Nanobody design against a Branchiostoma lectin

Target, the L-rhamnose-binding lectin ELEL-1-like (possibly one domain of it): MKTFVVLAFVLAAFFAPSEQLNIVTCEHRTMVLTCGAEEEMVVVAANYGRTSSSPCGGPIQNLRCYAGNSLRIVRNDCNGKSACRVTASNAVFGDPCVGTFKYLEVSYYCRRPL

Starting nanobody (VHH): QVQLQESGGGLVQPGGSLRLSCAASGRLSSVYLMSWFRQAPGKEREFVATAAWGNDFTFYADSVQGRFTVSRDNAKNTVYLQMNSLKPEDTAVYYCAIGQNTSDPSAYEYWGQGTQVTVSS

Predicted complex (target, then binder):
Amino acid sequence: MKTFVVLAFVLAAFFAPSEQLNIVTCEHRTMVLTCGAEEEMVVVAANYGRTSSSPCGGPIQNLRCYAGNSLRIVRNDCNGKSACRVTASNAVFGDPCVGTFKYLEVSYYCRRPL
Amino acid sequence: QVQLQESGGGLVQPGGSLRLSCAASGRLSSVYLMSWFRQAPGKEREFVATAAWGNDFTFYADSVQGRFTVSRDNAKNTVYLQMNSLKPEDTAVYYCAIGQNTSDPSAYEYWGQGTQVTVSS
């Protein structure tokens, strides 16, 4: 019983689920994503545009602003790495909504490679 | 809580060098960035350089690329900014900051008090 309880605590600590991270970076700035050196990132969601009035301020004329290539671009730059950078800009993603100040929002987690 | 203390600022002639230090107290996560920002009078605070705490990643603003080098000493909980070939345009208060996964100053939770760097004849 005591040995089982100790092993269960140790195993749970080693295999705790990775926390999902959500990072927002304003237009014209560079997003930096990191994991520990022996981990790799897995990007699960990304959007360059605007879907809320609260991030980053600036002019807002559109709250349904999506760059459809966002997840692909961020995955290509970042998946499998322990660190990457992505510039939140129209040059990288295209301009999905002219006149609205945009932001890049990315969700990812870190895992040890298999 | 994390507390940050910068040091190493001062007065230097154009073309000179300075080395800034930022000592952190407290536990630092492997997903943290330790970054340098600067603010000149009448200007917005701007990004200078970053070092990831958990790996060897570094990133620099275009204006300092090739002249400044960021490094870290995990045993001392310290990040350094080596500033070479200093120009009058580098005159500013330099701040150390810790945040998660961005170069945006609004994403940084912990800030030092700043150290003045002055580059003039």

The site spans target strand residues L21, I23 to C26, R29 to T34, A83, R85 and C110, and loop residues C35 to A37, E39 and S82. The nanobody reaches it with CDR1 (31 and 33), CDR2 (54 to 59) and CDR3 (101 to 104). Numbering is sequential along each chain, with no antibody scheme. All structures and binding effects here are computed, and none is measured. Each round makes replacements in the nanobody and is compared with the parent sequence, the best design so far.

Round 1 makes T102->A in CDR3, where the threonine hydrogen-bonds to target T25. Predicted binding is improved, and this becomes the parent sequence. The alanine rests against target V32, and binder Q100 now reaches target I23. A smaller side chain may let the loop settle more closely.

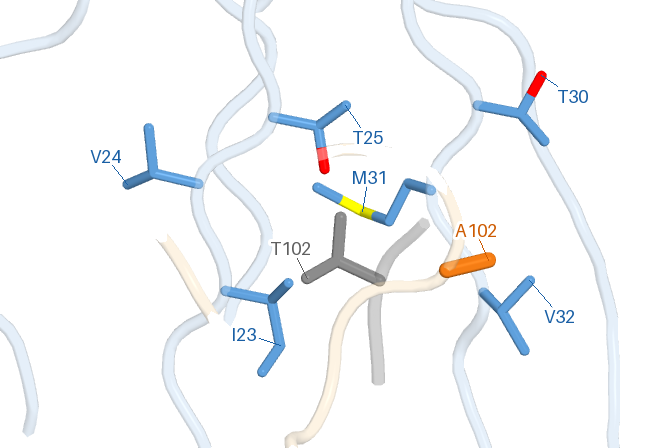
T102->A near target I23, T25 and V32, with the old side chain gray, the new one orange and target residues blue. Throughout, dashed lines are the polar contacts of just the one model drawn; some don't hold up in repeat predictions, and the text doesn't count them.

Round 2 tries D104->I, at an aspartate that only grazes target V24, T25 and C26. Predicted binding is sharply reduced. No reliable bound structure emerges, and such light contacts do not explain so large a loss.

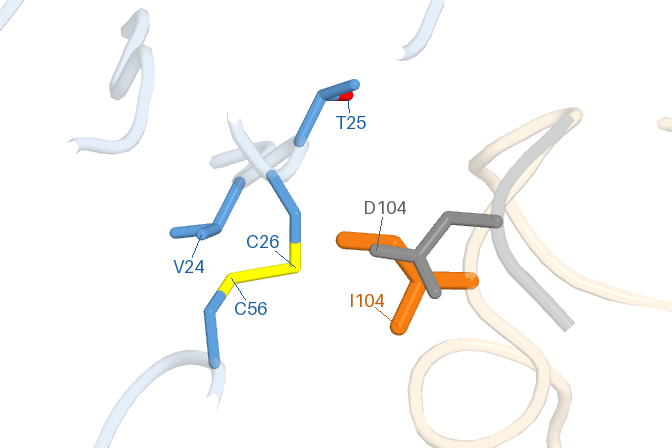
D104->I beside target V24, T25 and C26.

Round 3 is N101->L. The asparagine lies against target I23 and T25, hydrogen-bonding to T25 and the V24 backbone. The result is a large reduction in predicted binding, and the complex cannot be modelled with confidence. Leucine probably keeps the bulk while losing the polar bonds that accommodate it.

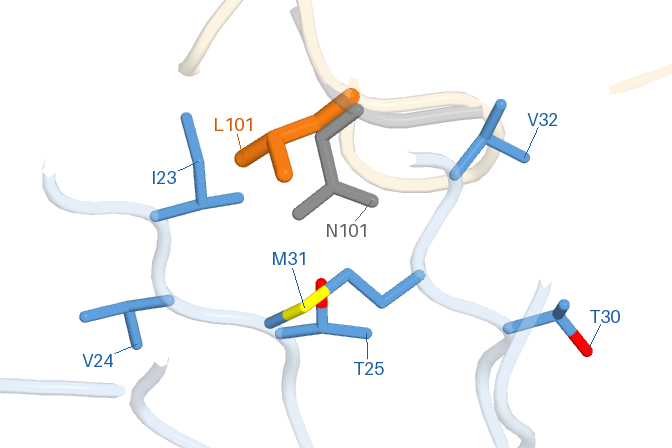
N101->L among target I23, V24, T25 and V32.

In round 4, A102->N replaces the methyl group touching target V32. Predicted binding is greatly reduced, leaving the nanobody's placement uncertain. The space may be too tight for an amide.

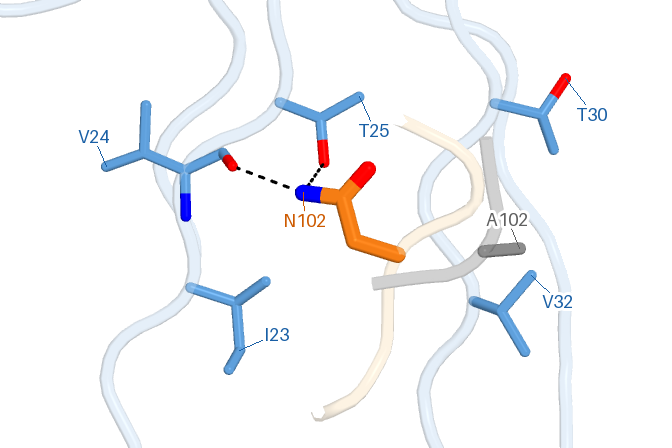
A102->N near target T25, T30 and V32.

Round 5 moves to CDR1 with L33->N, where leucine also contacts target V32. Predicted binding is strongly reduced, and no dependable pose is found. A polar amide is probably a poor substitute for leucine against a valine.

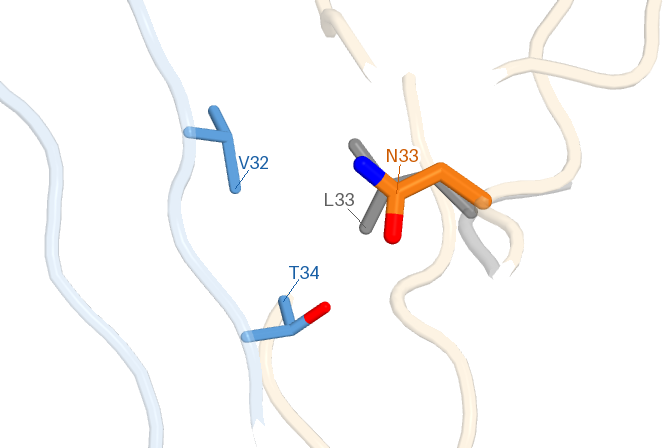
L33->N facing target V32 and T34.

Round 6 combines S103->V/A107->N in CDR3. The serine bonds to the target T30 backbone through both its main chain and its side chain, while the alanine has no lasting contact. Together they reduce predicted binding. V103 only brushes T30, although N107 bonds to the target V24 backbone and binder L33 gains target T34. The missing hydroxyl at 103 is a plausible cause, but this round cannot separate the replacements.

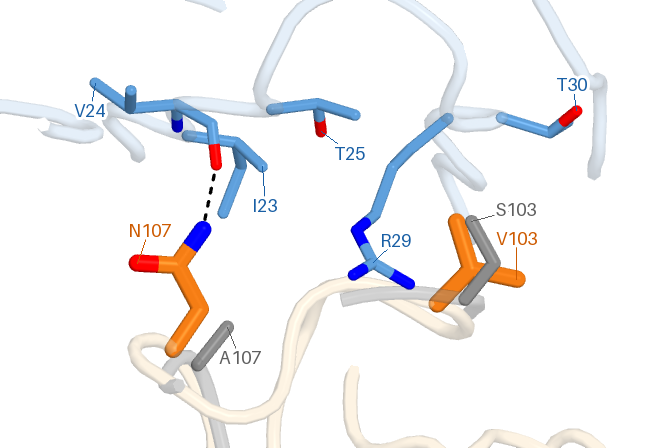
S103->V/A107->N near target V24, R29 and T30.

Round 7 tests S103->K, at the same serine bonded to target T30. A steep reduction in predicted binding follows, with no trustworthy pose. Lysine lacks the short hydroxyl and may also put positive charge too near target R29.

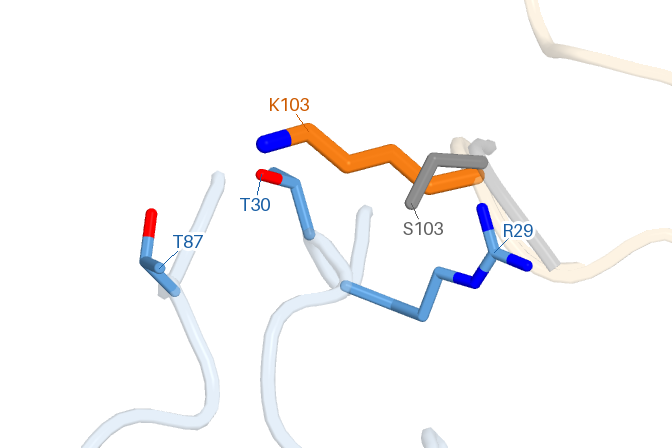
S103->K near target R29 and T30, with the variant laid onto the earlier design's pose.

Round 8 takes A107->N alone, replacing an alanine with no stable target contact. This improves predicted binding and is carried forward. The amide bonds to the target V24 backbone, which seems to outweigh binder F57 losing touch with target R85. The result also points to S103->V as the liability in round 6.

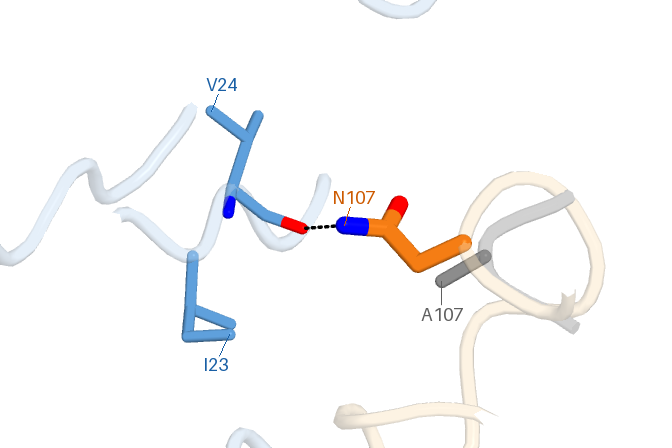
A107->N beside target I23 and V24.

Round 9 makes V31->T/N101->G/S103->T. In the parent sequence, V31 touches target L21, N101 engages target I23, V24 and T25, and S103 bonds to target R29 and T30. Predicted binding is improved, and all three are kept. T31 retains L21 and adds a backbone bond to target T34, G101 pairs main chain to main chain with target V32, and T103 preserves the T30 bonds. Binder A102 shifts from V32 to T25, A52 meets T34, F57 regains R85, and Q100 leaves I23. Glycine may let CDR3 lie closer to the strand, though no single replacement can be credited.

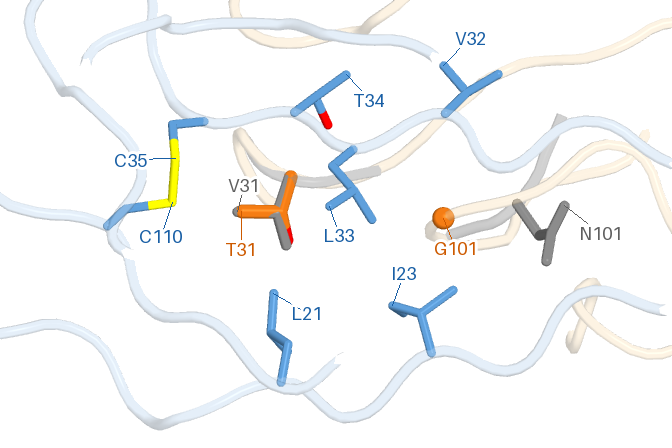
N101->G/V31->T near target L21, I23, V32 and T34.

Round 10 pairs G54->T/D104->L. The CDR2 glycine shares a main-chain hydrogen bond with target A37, and the aspartate now lies against target T25, C26 and R29, bonding to the C26 backbone. Predicted binding is heavily reduced. T54 merely skims target C35 to A37, and L104 touches C26 and R29 without the hydrogen bond. Either loss could contribute.

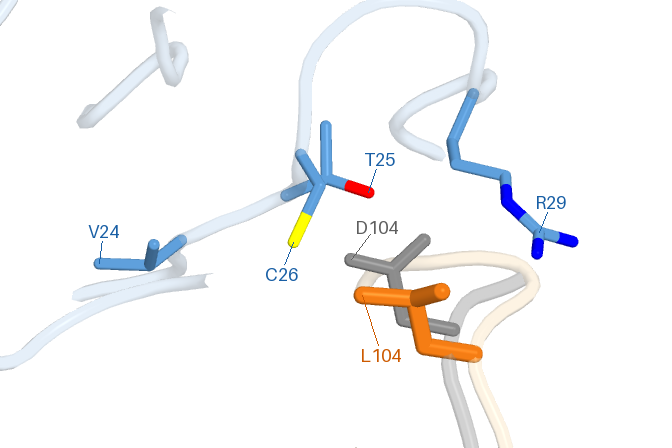
D104->L beside target T25, C26 and R29.

Round 11 repeats D104->I on the current parent sequence, removing those same aspartate contacts. Predicted binding is essentially unchanged, and the aspartate stays. Isoleucine leans on target R29, while binder T103 loses its main-chain bond to target T30. The contrast with round 2 suggests that tolerance here depends on the rest of the interface.

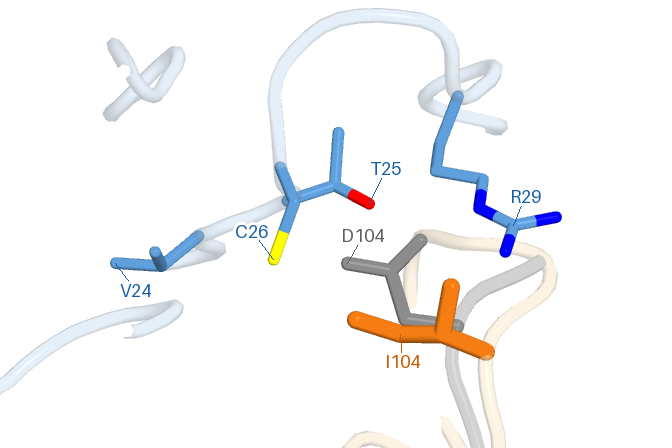
D104->I beside target T25, C26 and R29.

Round 12 makes F57->E/F59->Y in CDR2. F57 contacts target V32, A83 and R85, and F59 contacts target T30 and R85. Predicted binding is improved, giving a new parent sequence. E57 keeps A83 and forms a salt bridge with R85, Y59 adds a hydrogen bond to T30 while keeping the ring's contacts, and the binder T58 backbone bonds to R85. Both replacements seem to supply polar partners, but their shares are unknown.

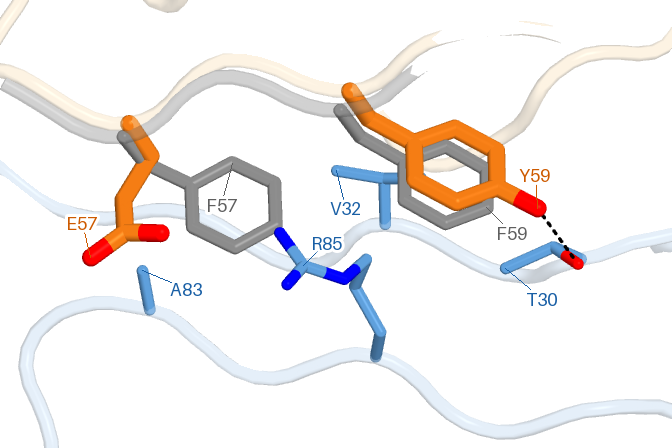
F59->Y/F57->E near target T30, V32, A83 and R85.

Round 13 tries Y59->F/A102->V, where the tyrosine bonds to target T30 and lies against R85, and the alanine touches target T25. The pair greatly reduces predicted binding. F59 keeps its packing without the hydrogen bond, and V102 contacts target V32. Binder N55 gains a bond to target T34, but T31 loses its own, and T103 loses its bonds to T30. Extra bulk at 102 may displace CDR3, compounding the lost hydroxyl.

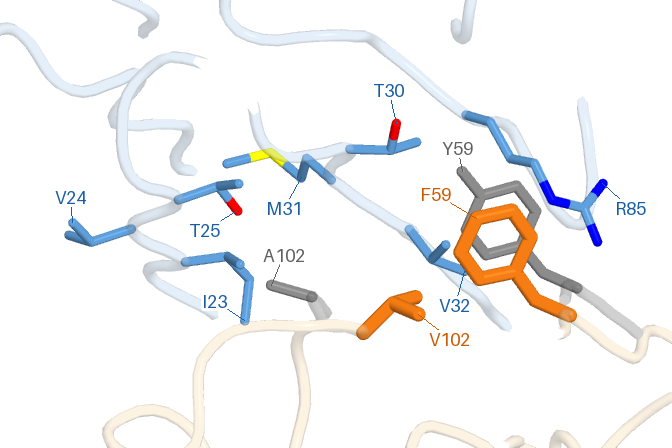
Y59->F/A102->V near target T25, T30, V32 and R85.

Round 14 is N55->D, at an asparagine that touches target A37 and bonds to the backbones of target C35 and S82. Predicted binding is sharply reduced. D55 holds no steady contact, and the binder-to-target links T31 to T34, G54 to A37 and E57 to R85 are lost, despite new contacts with target G36 and S82. The likely reason is that aspartate cannot donate hydrogen bonds to backbone carbonyls.

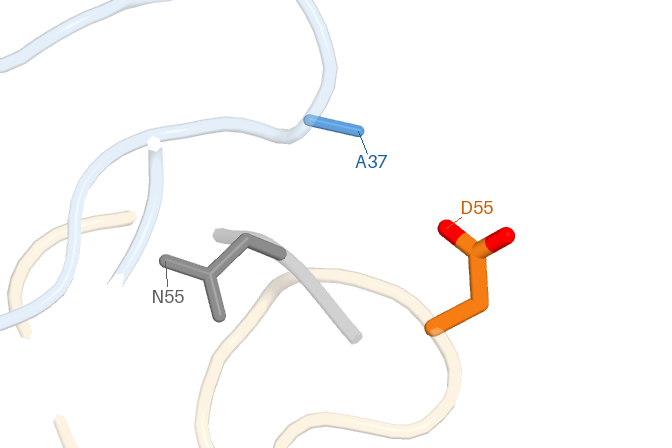
N55->D near target A37, with the old binder laid onto the new pose.

Round 15 makes G54->L, at the glycine paired with the target A37 backbone. Predicted binding is reduced. The bond survives, so the contacts do not explain the decline. The loop may prefer a shape that glycine adopts most easily, which would also fit round 10.

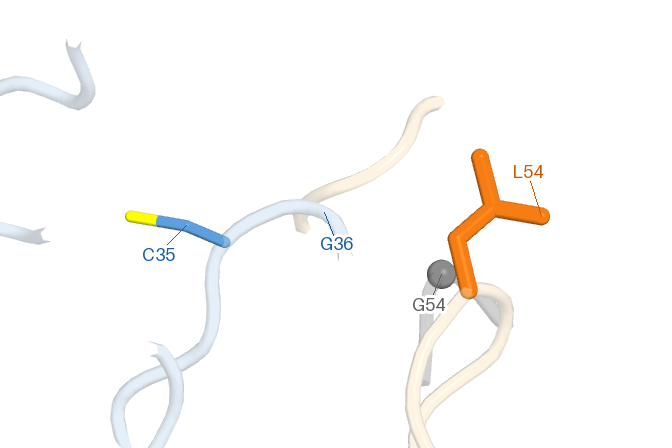
G54->L beside target C35 and G36.

Round 16 combines Y59->A/D104->T. The tyrosine engages target T30 and R85, while the aspartate touches target T25, bonds to the C26 backbone and now forms a salt bridge with R29. Predicted binding is much reduced, with no credible pose. Since 104 tolerates isoleucine in round 11, the lost ring may matter more, though this is not isolated.

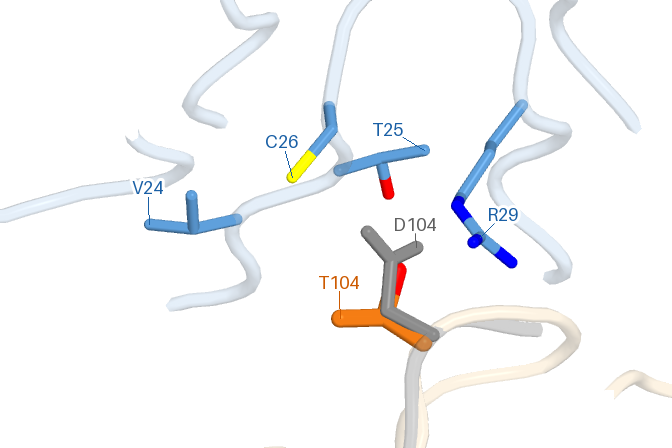
D104->T near target T25, C26 and R29, with the variant laid onto the earlier design's pose.

Round 17 makes E57->K/T58->Y/D104->V. E57 touches target A83 and pairs with R85, the T58 backbone bonds to R85, and D104 pairs with target R29. The combination strongly reduces predicted binding, and the model cannot place the nanobody reliably. Removing both acidic partners and setting lysine beside R85 is a plausible cause.

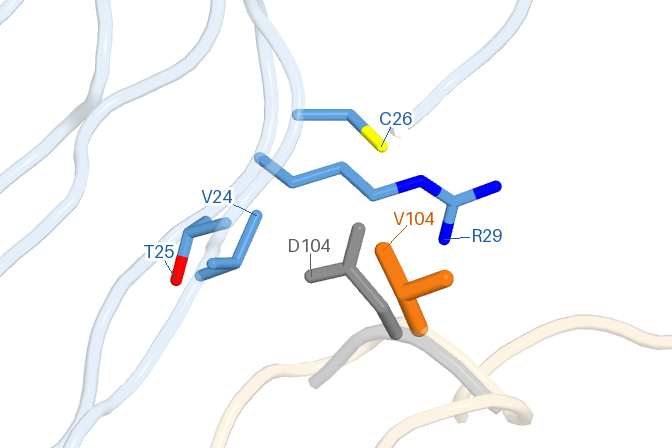
D104->V near target T25, C26 and R29, with the variant laid onto the earlier design's pose.

Round 18 tests T58->D, where the threonine bonds to target R85 through its backbone. Predicted binding is reduced. Aspartate keeps that bond, so the contacts offer no explanation, although threonine generally suits an extended backbone better.

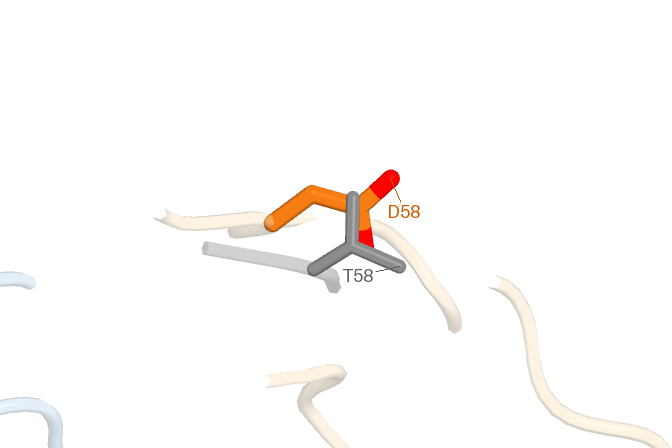
T58->D, with no target residue close enough to be drawn.

The best design comes from round 12 and carries V31->T/F57->E/F59->Y/N101->G/T102->A/S103->T/A107->N. Its predicted binding is greatly improved over the start, and its interface is modelled with confidence.

Final sequence: QVQLQESGGGLVQPGGSLRLSCAASGRLSSTYLMSWFRQAPGKEREFVATAAWGNDETYYADSVQGRFTVSRDNAKNTVYLQMNSLKPEDTAVYYCAIGQGATDPSNYEYWGQGTQVTVSS

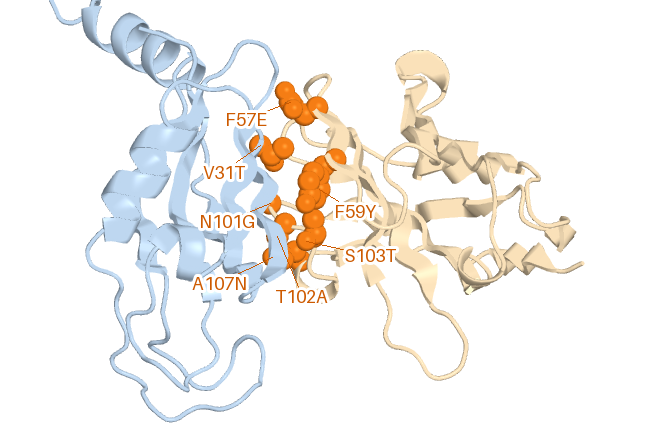
The final complex, with the target pale blue, the binder pale orange and side chains that differ from the start as orange spheres.

The predictions favor a binder that hydrogen-bonds to this target's exposed backbone. In CDR3, that means small residues at 101 and 102 along target V32 and T25, a short hydroxyl at 103 for T30, and asparagine at 107 for V24. In CDR1, the favored design sets L33 against target V32 and T31 beside L21 and T34. In CDR2, G54 and N55 hold target C35, A37 and S82, while E57, T58 and Y59 surround R85, with the tyrosine also bonding to T30. D104 complements target R29, though its importance varies with the background.

The predictions disfavor leucine at 101, residues larger than alanine at 102, valine or lysine at 103, asparagine at 33, bulk at 54, and aspartate at 55 or 58. Positive charge at 57 and loss of the ring at 59 also look risky, but are tested only alongside other replacements.